Reading the interface of an antibody Fv designed against a bacterial FCP1 homology domain

The starting design is an antibody Fv set against a bacterial FCP1 homology domain-containing protein, possibly just one domain of it.

Target: MIYLLDLNYTLVDKEKDAPRIRPMELQIELETYRQWLIDMLKGKYVILTTARMQKYEIFTLNRIYTKTNWLPNESFFSIFRHLPHIKKEWILKWRIFPKHGNNPEQFFAIESNPQTRAMYAKYGIKSAPAIDDFGNRISI

Starting design: VH: QVQLVQSGGGLVKPGGSLRLSCAASGFTSDDPYSSWIRQAPGKGLEWVSDIFDYEDDEEYADFVKGRLTISRDNVKNSMYLHMNSLRVEDTAVYYCARWYDESVVWGQGTLVTVSA VL: EIVMTQSPGTLSLSPGETATLSCRASQMVDPVAVAWYQQRRGQAPRLLIYGASKRETDTPDRFRGSGSGTDFILTISRLEPEDFAVYYCQYLSDDTSTFGQGTKLEIK

Co-folded model of the target and the binder:
Amino acid sequence: MIYLLDLNYTLVDKEKDAPRIRPMELQIELETYRQWLIDMLKGKYVILTTARMQKYEIFTLNRIYTKTNWLPNESFFSIFRHLPHIKKEWILKWRIFPKHGNNPEQFFAIESNPQTRAMYAKYGIKSAPAIDDFGNRISI
Amino acid sequence: QVQLVQSGGGLVKPGGSLRLSCAASGFTSDDPYSSWIRQAPGKGLEWVSDIFDYEDDEEYADFVKGRLTISRDNVKNSMYLHMNSLRVEDTAVYYCARWYDESVVWGQGTLVTVSA
Amino acid sequence: EIVMTQSPGTLSLSPGETATLSCRASQMVDPVAVAWYQQRRGQAPRLLIYGASKRETDTPDRFRGSGSGTDFILTISRLEPEDFAVYYCQYLSDDTSTFGQGTKLEIK
């Protein structure tokens, strides 16, 4: 099973109403990560798939590693400006499928954005948020 | 019905300040990406600024850097354009715009006139 | 920085004809970030085409977007009176958003 892992509001331990911090480097420096989610994903194949722009990739991965001693197996950051689900669909079609094949049964997406989950469903890929509407953690 | 409702335009003298407001209603998802776009009388569309939820810093066209600031209040579902040190060439209709559900929602436009 | 150049500046046609509007990028761009807008006199712009070729839900099927690389085309078949407006292409780059200067489609 290949896990497609969302970054913001999924791996990053942040509420939707939290203040935005700028510049982005300061926000990334101050981020914390859901350790329980990392613990659940240890030993699994994880592809970080994010709408965060690629210029922040190295800084983000270094921060994740410094705080958690963990990294995803692969990461794909976004290279153009658009809606998150459009950017992630581009990553799926042009980065993930060419490398791993397009059989949807091999993927499971951990994704906070309902529009991105609807996008994954178009390709037959099952998905769920890390924390459901009742505050329950995902179990895989 | 999704809607962007703008306010805060008007007439100011050169060097003056205004705050433009863009209030969102009827949207069922968060606002990941919004823009200000302007159009001088009889001219084309010109990008002014973008604001993102988490993906990137705010971005500004070169001609407005240091004078205009975009901000957002997620509690009020509103976006703002803070305009300072206004010039005659800033005279335009200012639109807020938001990508939503594979379309773009536009505000009605707000006229800003900068004249001595 | 990527510049979008539209041609022609003005296109004069009659209802029932076919309009072809061009947008050229200064360097190669991904079609996913290319959009076309219509603006009727006194109105806000509206999205017609996104991803270079996908029609927005309310866009009539007589509007067709195409192109890749540097060259993008908007084709409007069987022109209706309401189609006589100004058309803009847009590219969403990694650090800016760029509009073409517009093409005015006017009634002959």
């Amino acid at each position: 099973m290949i896990y497609l892992l969302d970054l913001n509001y999924t791996l990053v331990d942040k509420e939707k109403d939290a203040p935005r911090i700028r510049p982005m480097e300061l926000q990334i420096e101050l981020e914390t990560y859901r350790q329980w989610l990392i613990d659940m994903l240890k030993g699994k194949y994880v592809i970080l798939t994010t709408a965060r722009m690629q210029k922040y990739e190295i800084f983000t991965l270094n921060r994740i590693y410094t705080k958690t001693n963990w990294l995803p197996n692969e990461s794909f950051f976004s290279i153009f400006r658009h809606l998150p689900h459009i950017k992630k669909e581009w990553i799926l079609k042009w980065r993930i499928f060419p490398k791993h094949g397009n059989n949807p049964e091999q993927f499971f997406a951990i994704e906070s954005n309902p529009q991105t989950r609807a996008m994954y469903a178009k390709y037959g890929i099952k998905s769920a948020p890390a924390i459901d509407d009742f505050g329950n953690r995902i179990s895989i | 019905q999704v809607q962007l409702v703008q306010s805060g335009g008007g007439l100011v003298k050169p060097g003056g300040s205004l705050r433009l407001s863009c209030a969102a209603s009827g949207f069922t998802s968060d606002d990941p990406y919004s823009s200000w776009i302007r159009q001088a009388p009889g001219k084309g569309l010109e990008w002014v600024s973008d604001i993102f939820d988490y993906e990137d810093d705010e971005e500004y066209a070169d001609f407005v850097k240091g004078r205009l600031t975009i901000s957002r209040d997620n509690v009020k579902n509103s976006m703002y354009l803070h305009m300072n040190s206004l010039r005659v060439e800033d005279t335009a209709v200012y639109y807020c715009a938001r990508w939503y559900d594979e379309s773009v929602v536009w505000g009605q436009g707000t006229l800003v006139t900068v004249s001595a | 920085e990527i510049v979008m150049t539209q041609s022609p500046g003005t296109l004069s046609l009659s209802p029932g004809e076919t309009a072809t509007l061009s947008c050229r990028a200064s360097q190669m761009v991904d079609p996913v970030a290319v959009a076309w807008y219509q603006q009727r006199r006194g109105q806000a712009p509206r999205l017609l085409i996104y991803g270079a070729s996908k029609r927005e839900t309310d866009t009539p099927d007589r509007f067709r977007g195409s192109g890749s690389g540097t060259d993008f085309i908007l084709t409007i078949s069987r022109l209706e009176p309401e189609d006589f407006a100004v058309y803009y292409c847009q590219y969403l780059s990694d650090d800016t958003s760029t509009f073409g200067q517009g093409t005015k489609l006017e009634i002959k």

Numbering is sequential along each chain, not by an antibody scheme. HC and LC mark the binder's heavy (VH) and light (VL) chains, and residues with neither label are the target's. All structures and outcomes here come from computational prediction and interface scoring, not from measurement.

At the start, an acidic CDR-H2 loop reaches the target's Arg20, Arg22, Lys55, Arg81 and Lys87. HC Tyr33 and HC Trp99 lie against His82, CDR-L3 meets Arg81, and CDR-L1 rests on Phe80 and Trp90.

Trial 1 is HC Tyr33Asp/Phe52Tyr. HC Tyr33 packs against His82, while HC Phe52 lies on Arg81 and hydrogen bonds through its backbone to Arg20 and Arg22. Against the starting design, the pair sharply lowers predicted affinity. The aspartate reaches Lys87 and the His82 backbone, and the tyrosine bonds to Arg81, but those backbone bonds to Arg20 and Arg22 disappear. The new polar contacts probably cannot repay the lost ring packing and disturbed loop.

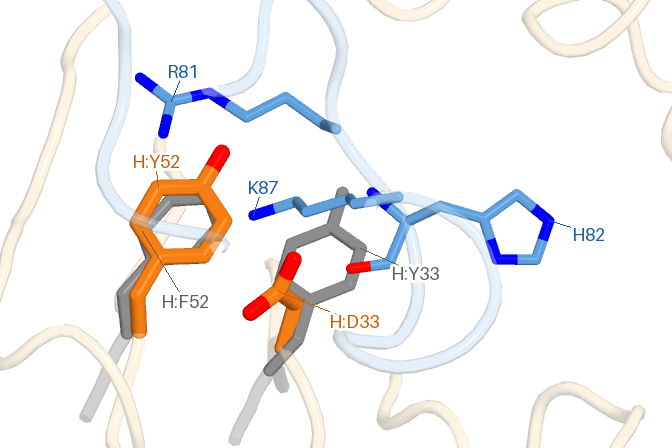
HC Tyr33Asp/Phe52Tyr near Arg81, His82 and Lys87, with old side chains gray, new ones orange and target residues blue. The close-ups each come from a single predicted structure, whose polar contacts are dashed; a bond that most other predictions lack is treated as absent in the text.

Trial 2 combines HC Asp56Ser/Glu58Gln/Glu102Ser with LC Thr96Ser. HC Asp56 forms a salt bridge with Lys55, HC Glu58 pairs with Arg20 and Arg22, HC Glu102 bonds to His85, and LC Thr96 grazes Arg81. The variant is predicted to be the weaker binder. LC Ser96 gains a backbone bond to Arg81, but the HC replacements hardly reach the target. Removing salt bridges from such a basic surface is the likely cost.

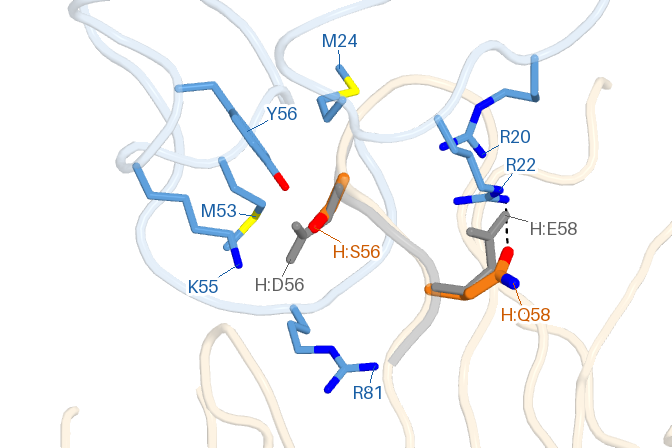
HC Asp56Ser/Glu58Gln near Arg20, Arg22, Lys55 and Tyr56.

Trial 3 is HC Asp53Trp/Glu58Tyr. HC Asp53 hydrogen bonds to Tyr9 and, by its backbone, to Arg20 and Arg22, the arginines that HC Glu58 pairs with. The modelled interaction is strongly disfavoured. No reliable pose emerges, so I can only suspect that bulky aromatics fit poorly where acids faced arginines.

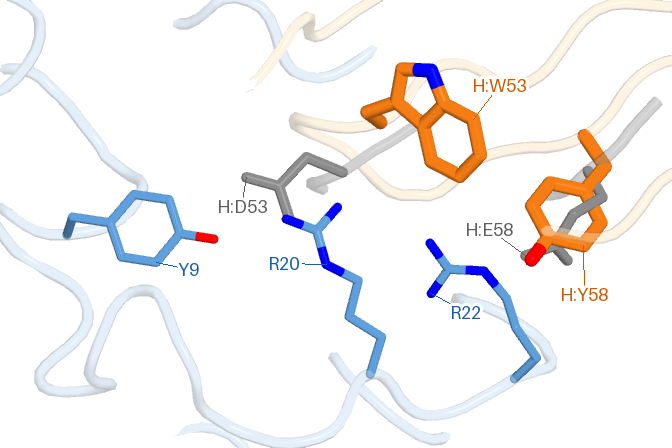
HC Asp53Trp/Glu58Tyr with Tyr9, Arg20 and Arg22.

Trial 4 joins HC Asp50Asn/Phe52Gln to LC Leu92Gly/Asp94Val. All the original residues touch Arg81: HC Asp50 by a salt bridge, HC Phe52 and LC Leu92 by packing, and LC Asp94 through its backbone. The set is a large setback for predicted binding. The model cannot place the binder with confidence, plausibly because so much of Arg81's surroundings changes at once.

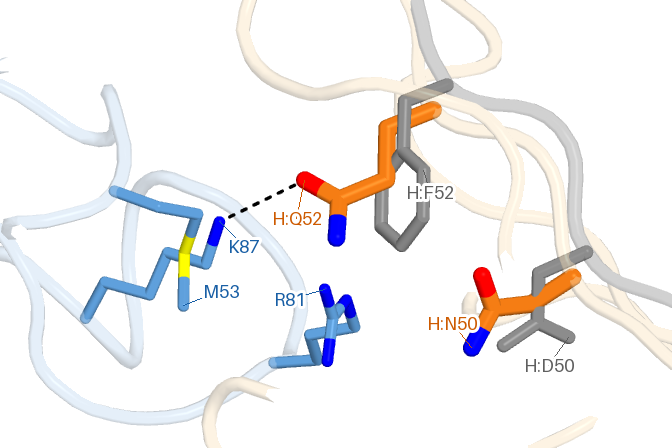
HC Asp50Asn/Phe52Gln with Met53, Arg81 and Lys87.

Trial 5, HC Asp53Met/Glu59Tyr, replaces the aspartate bonded to Tyr9 and a glutamate that pairs with Lys55 and leans on Arg81. Its effect on computed binding is to reduce it. The methionine keeps only a backbone bond to Arg22, the tyrosine offers Lys55 a neutral hydrogen bond, and HC Glu58 loses its bridge to Arg22. Weaker charge pairing seems a reasonable explanation.

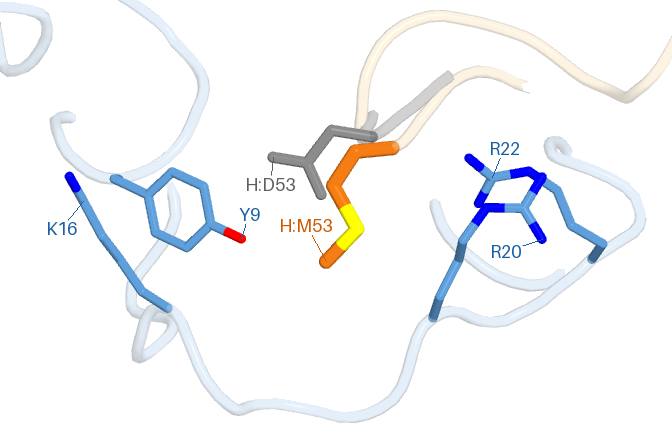
HC Asp53Met near Tyr9, Lys16, Arg20 and Arg22.

Trial 6 is HC Asp57Glu with LC Leu92Asn. HC Asp57 pairs with Arg22 and touches Pro23 and Met24, but sits close to the like-charged Glu25. LC Leu92 packs against Arg81 and His82. Predicted binding surpasses that of the starting design, and both changes carry forward. The pose shifts: HC Glu57 lies against Met24, Arg52, Met53 and Tyr56, and LC Asn92 makes a backbone-to-backbone bond with Arg81. Relief from Glu25 or the new fit around Arg81 could be responsible.

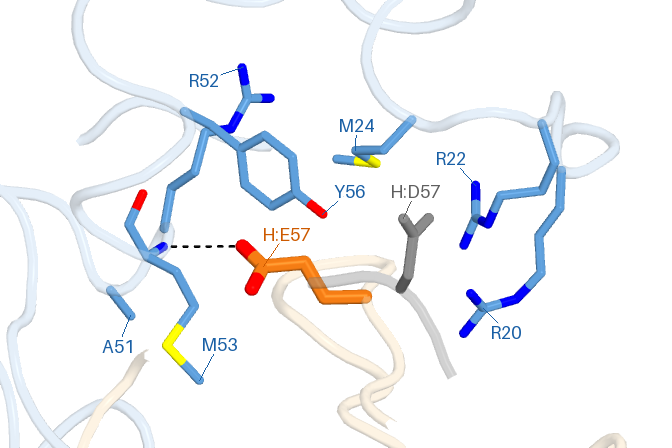
HC Asp57Glu among Arg22, Met24, Arg52, Met53 and Tyr56.

Trial 7 is HC Phe52Glu/Trp99Leu. The phenylalanine now rests on Met53 and Arg81, and the tryptophan on His82 and Leu83. Relative to the best design so far, the pair lowers predicted affinity. HC Glu52 moves to Pro84, HC Leu99 keeps the tryptophan's partners, and HC Glu55 loses its bridge to Lys87. A leucine may cover that patch less well, but neither change is tested alone.

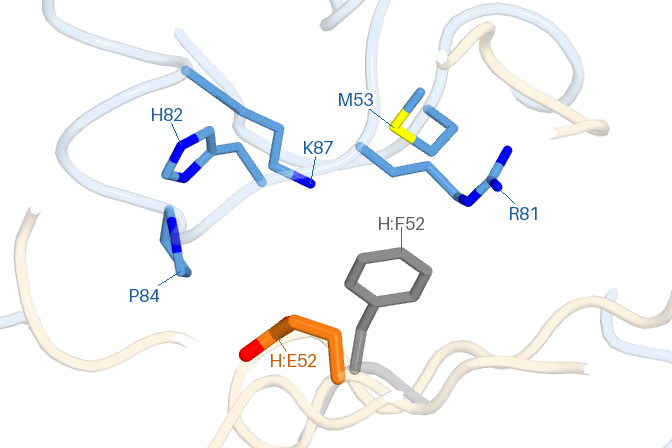
HC Phe52Glu near Met53, Arg81, His82 and Pro84.

Trial 8 is HC Tyr54Trp/Glu59Ile. HC Tyr54 fits against Tyr9, Pro84 and Asn113 and bonds to Ser112, while HC Glu59 still pairs with Lys55. This variant is expected to bind more weakly. The tryptophan lies toward Ala18, Pro19 and Arg20, keeping Tyr9 but leaving Ser112, and the isoleucine touches only Arg81. Broader contact apparently does not make up for the tyrosine's site and the salt bridge.

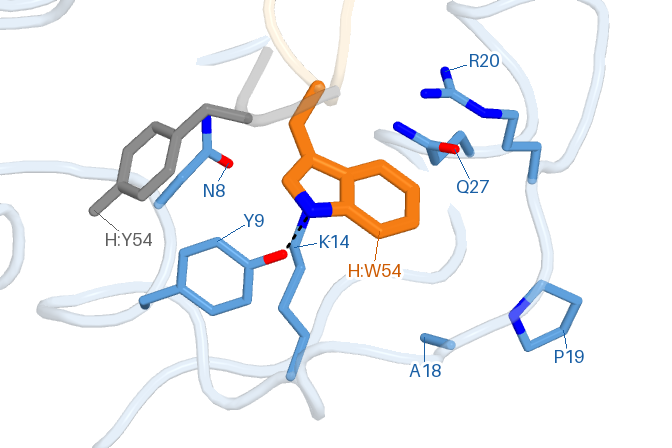
HC Tyr54Trp near Tyr9, Ala18, Pro19 and Arg20, with the old binder laid onto the new pose.

Trial 9 pairs HC Tyr33Leu with LC Glu56Leu. The tyrosine packs against Arg81 and His82, whereas the glutamate has no consistent target contact. Interaction is predicted to be disfavoured. HC Leu33 retains only His82, and LC Leu56 makes no steady contact either, which points to the missing ring as the likelier cause.

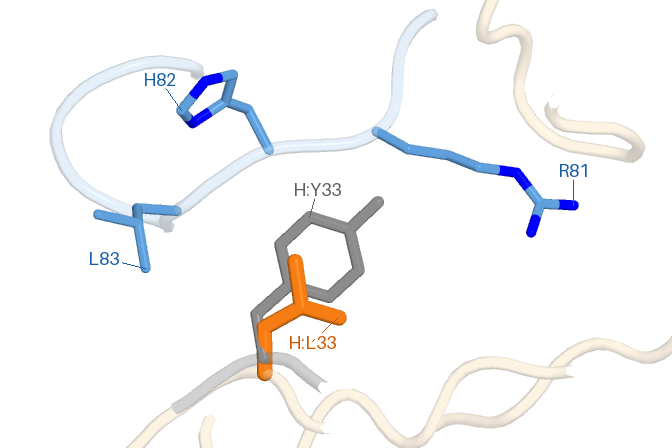
HC Tyr33Leu beside Arg81, His82 and Leu83.

Trial 10 is HC Asp50Tyr with LC Asp94His. HC Asp50 forms a salt bridge with Arg81, and LC Asp94 touches Met53 and Ile79. The combination is a setback for modelled binding. The histidine keeps those contacts and adds Gln54, but the tyrosine merely packs against Arg81. I suspect the arginine needs its charged partner.

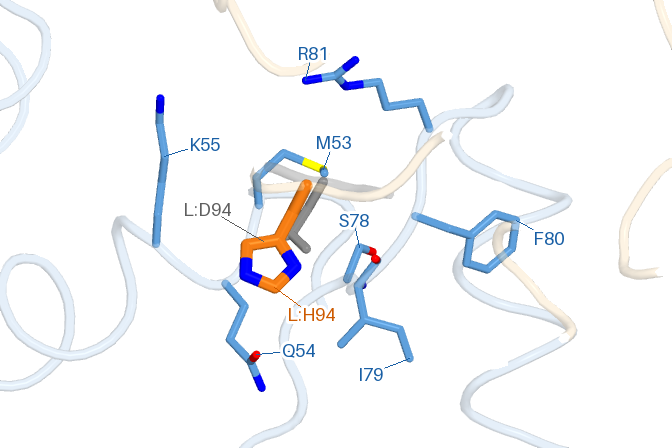
LC Asp94His near Met53, Gln54 and Ile79.

Trial 11 combines HC Pro32Ser/Phe52Glu/Asp56Asn with LC Asp30Glu. HC Pro32 touches Leu83, HC Phe52 lies on Met53 and Arg81, HC Asp56 pairs with Lys14, Arg20 and Arg22, and LC Asp30 touches Ile79. Together they improve predicted binding, and all carry forward. The longer LC Glu30 reaches Trp90 and forms a salt bridge with Arg95. HC Asn56 hydrogen bonds to Arg20, HC Glu52 meets Pro84, and HC Ser32 only brushes Leu83. The new bridge may help, though the credit cannot be divided. Since HC Phe52Glu also appeared in trial 7, its value cannot be read from either result alone.

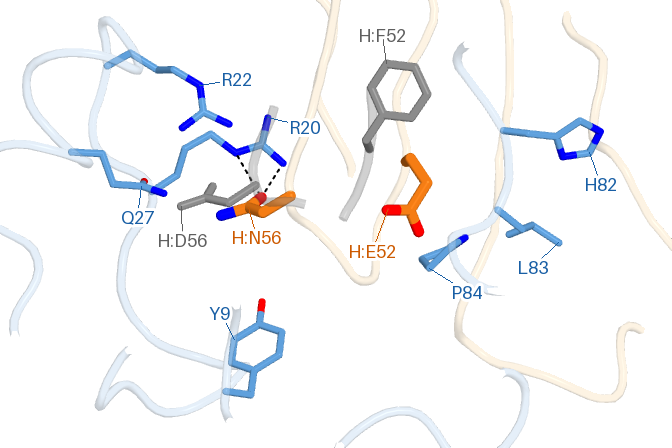
HC Phe52Glu/Asp56Asn near Arg20, Arg22 and Pro84.

Trial 12 is LC Val32Trp/Asp94Tyr. The valine sits on Phe80 and Trp90, and the aspartate on Met53. Computed binding trails that of the best design so far. The tryptophan adds Ile86, the tyrosine adds Lys55 and Ile79, and the old partners remain, so the contacts do not explain the decline.

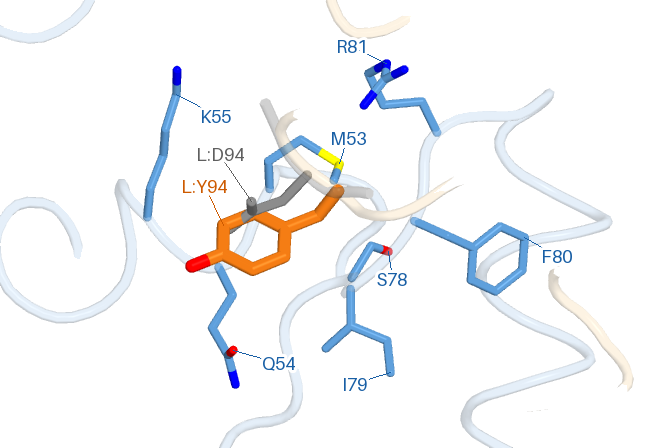
LC Asp94Tyr near Met53, Lys55 and Ile79.

Trial 13 is HC Ile51Arg with LC Thr96Gly. HC Ile51 scarcely touches Arg20, and LC Thr96 bonds to Arg81 through its backbone. The pair raises predicted affinity, and both changes are kept. The arginine finds no lasting partner and the glycine preserves the backbone bond, while LC Asp94 and LC Asp95 newly engage Lys55. The benefit may be indirect, perhaps from glycine letting CDR-L3 settle differently.

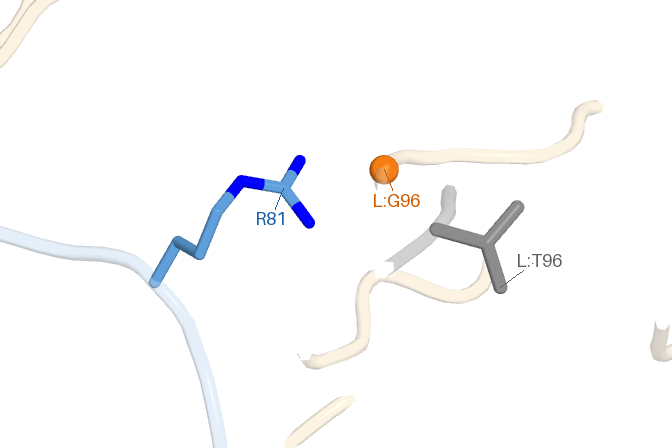
LC Thr96Gly beside Arg81.

Trial 14 joins HC Ser32Phe/Tyr33Gln/Glu52Tyr to LC Gly96Tyr. HC Ser32 grazes Leu83, HC Tyr33 spans Arg81 to Leu83, HC Glu52 touches Pro84, and LC Gly96 bonds to Arg81. The variant is predicted to be a far weaker binder. It has no dependable pose, so crowding by the new rings and loss of HC Tyr33 are only possible explanations.

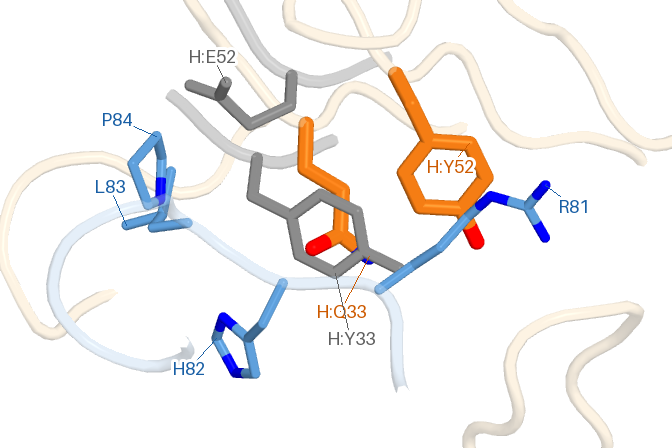
HC Tyr33Gln/Glu52Tyr with Arg81, His82, Leu83 and Pro84.

Trial 15 is HC Asn56Asp/Trp99Leu with LC Ser93Gly/Asp94Ser. HC Asn56 touches Arg20, HC Trp99 covers His82, Leu83 and Ile86, LC Ser93 bonds to Arg81 by its backbone, and LC Asp94 contacts Met53 and Lys55. The predicted interaction is essentially unaffected, and the changes are not kept. HC Asp56 pairs with Arg22 and LC Ser94 bonds to Gln54, Lys55 and Arg81, while HC Leu99 and LC Gly93 make only slight contact. Gains and losses may cancel.

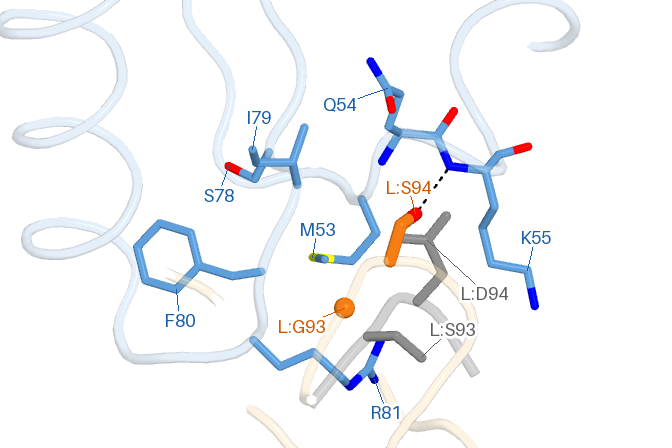
LC Ser93Gly/Asp94Ser near Gln54, Lys55 and Arg81.

The best design overall comes from trial 13 and carries HC Pro32Ser/Ile51Arg/Phe52Glu/Asp56Asn/Asp57Glu and LC Asp30Glu/Leu92Asn/Thr96Gly. It is predicted to bind far better than the start, with a confidently modelled interface.

Final design: VH: QVQLVQSGGGLVKPGGSLRLSCAASGFTSDDSYSSWIRQAPGKGLEWVSDREDYENEEEYADFVKGRLTISRDNVKNSMYLHMNSLRVEDTAVYYCARWYDESVVWGQGTLVTVSA VL: EIVMTQSPGTLSLSPGETATLSCRASQMVEPVAVAWYQQRRGQAPRLLIYGASKRETDTPDRFRGSGSGTDFILTISRLEPEDFAVYYCQYNSDDGSTFGQGTKLEIK

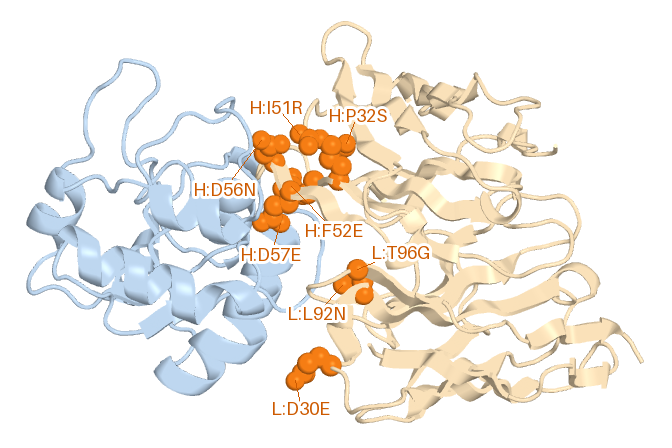
The whole final complex, with the target pale blue, the binder pale orange and side chains that differ from the start as orange spheres.

The predictions favor a binder built around Arg81, with an acid at HC Asp50, a ring at HC Tyr33 and backbone hydrogen bonds from CDR-L3, where glycine suffices at LC 96. They also favor acids facing the surrounding basic residues: HC Asp31 for Lys16, HC Glu58 for Arg20, HC Glu57 for Lys87, HC Glu59 and LC Asp95 for Lys55, and LC Glu30 for Arg95. HC Tyr54 suits the site by Tyr9 and Ser112, and LC Val32 suits Phe80 and Trp90. HC Trp99 covers His82 to Ile86, though one variant with leucine there holds level, and HC 56 tolerates asparagine or aspartate.

The predictions argue against replacing HC Tyr33, trading the acids at HC 50, 53, 58 or 59 for neutral residues, and adding bulky rings simply to gain contact. Because every trial combines changes, these are recurring patterns rather than isolated effects.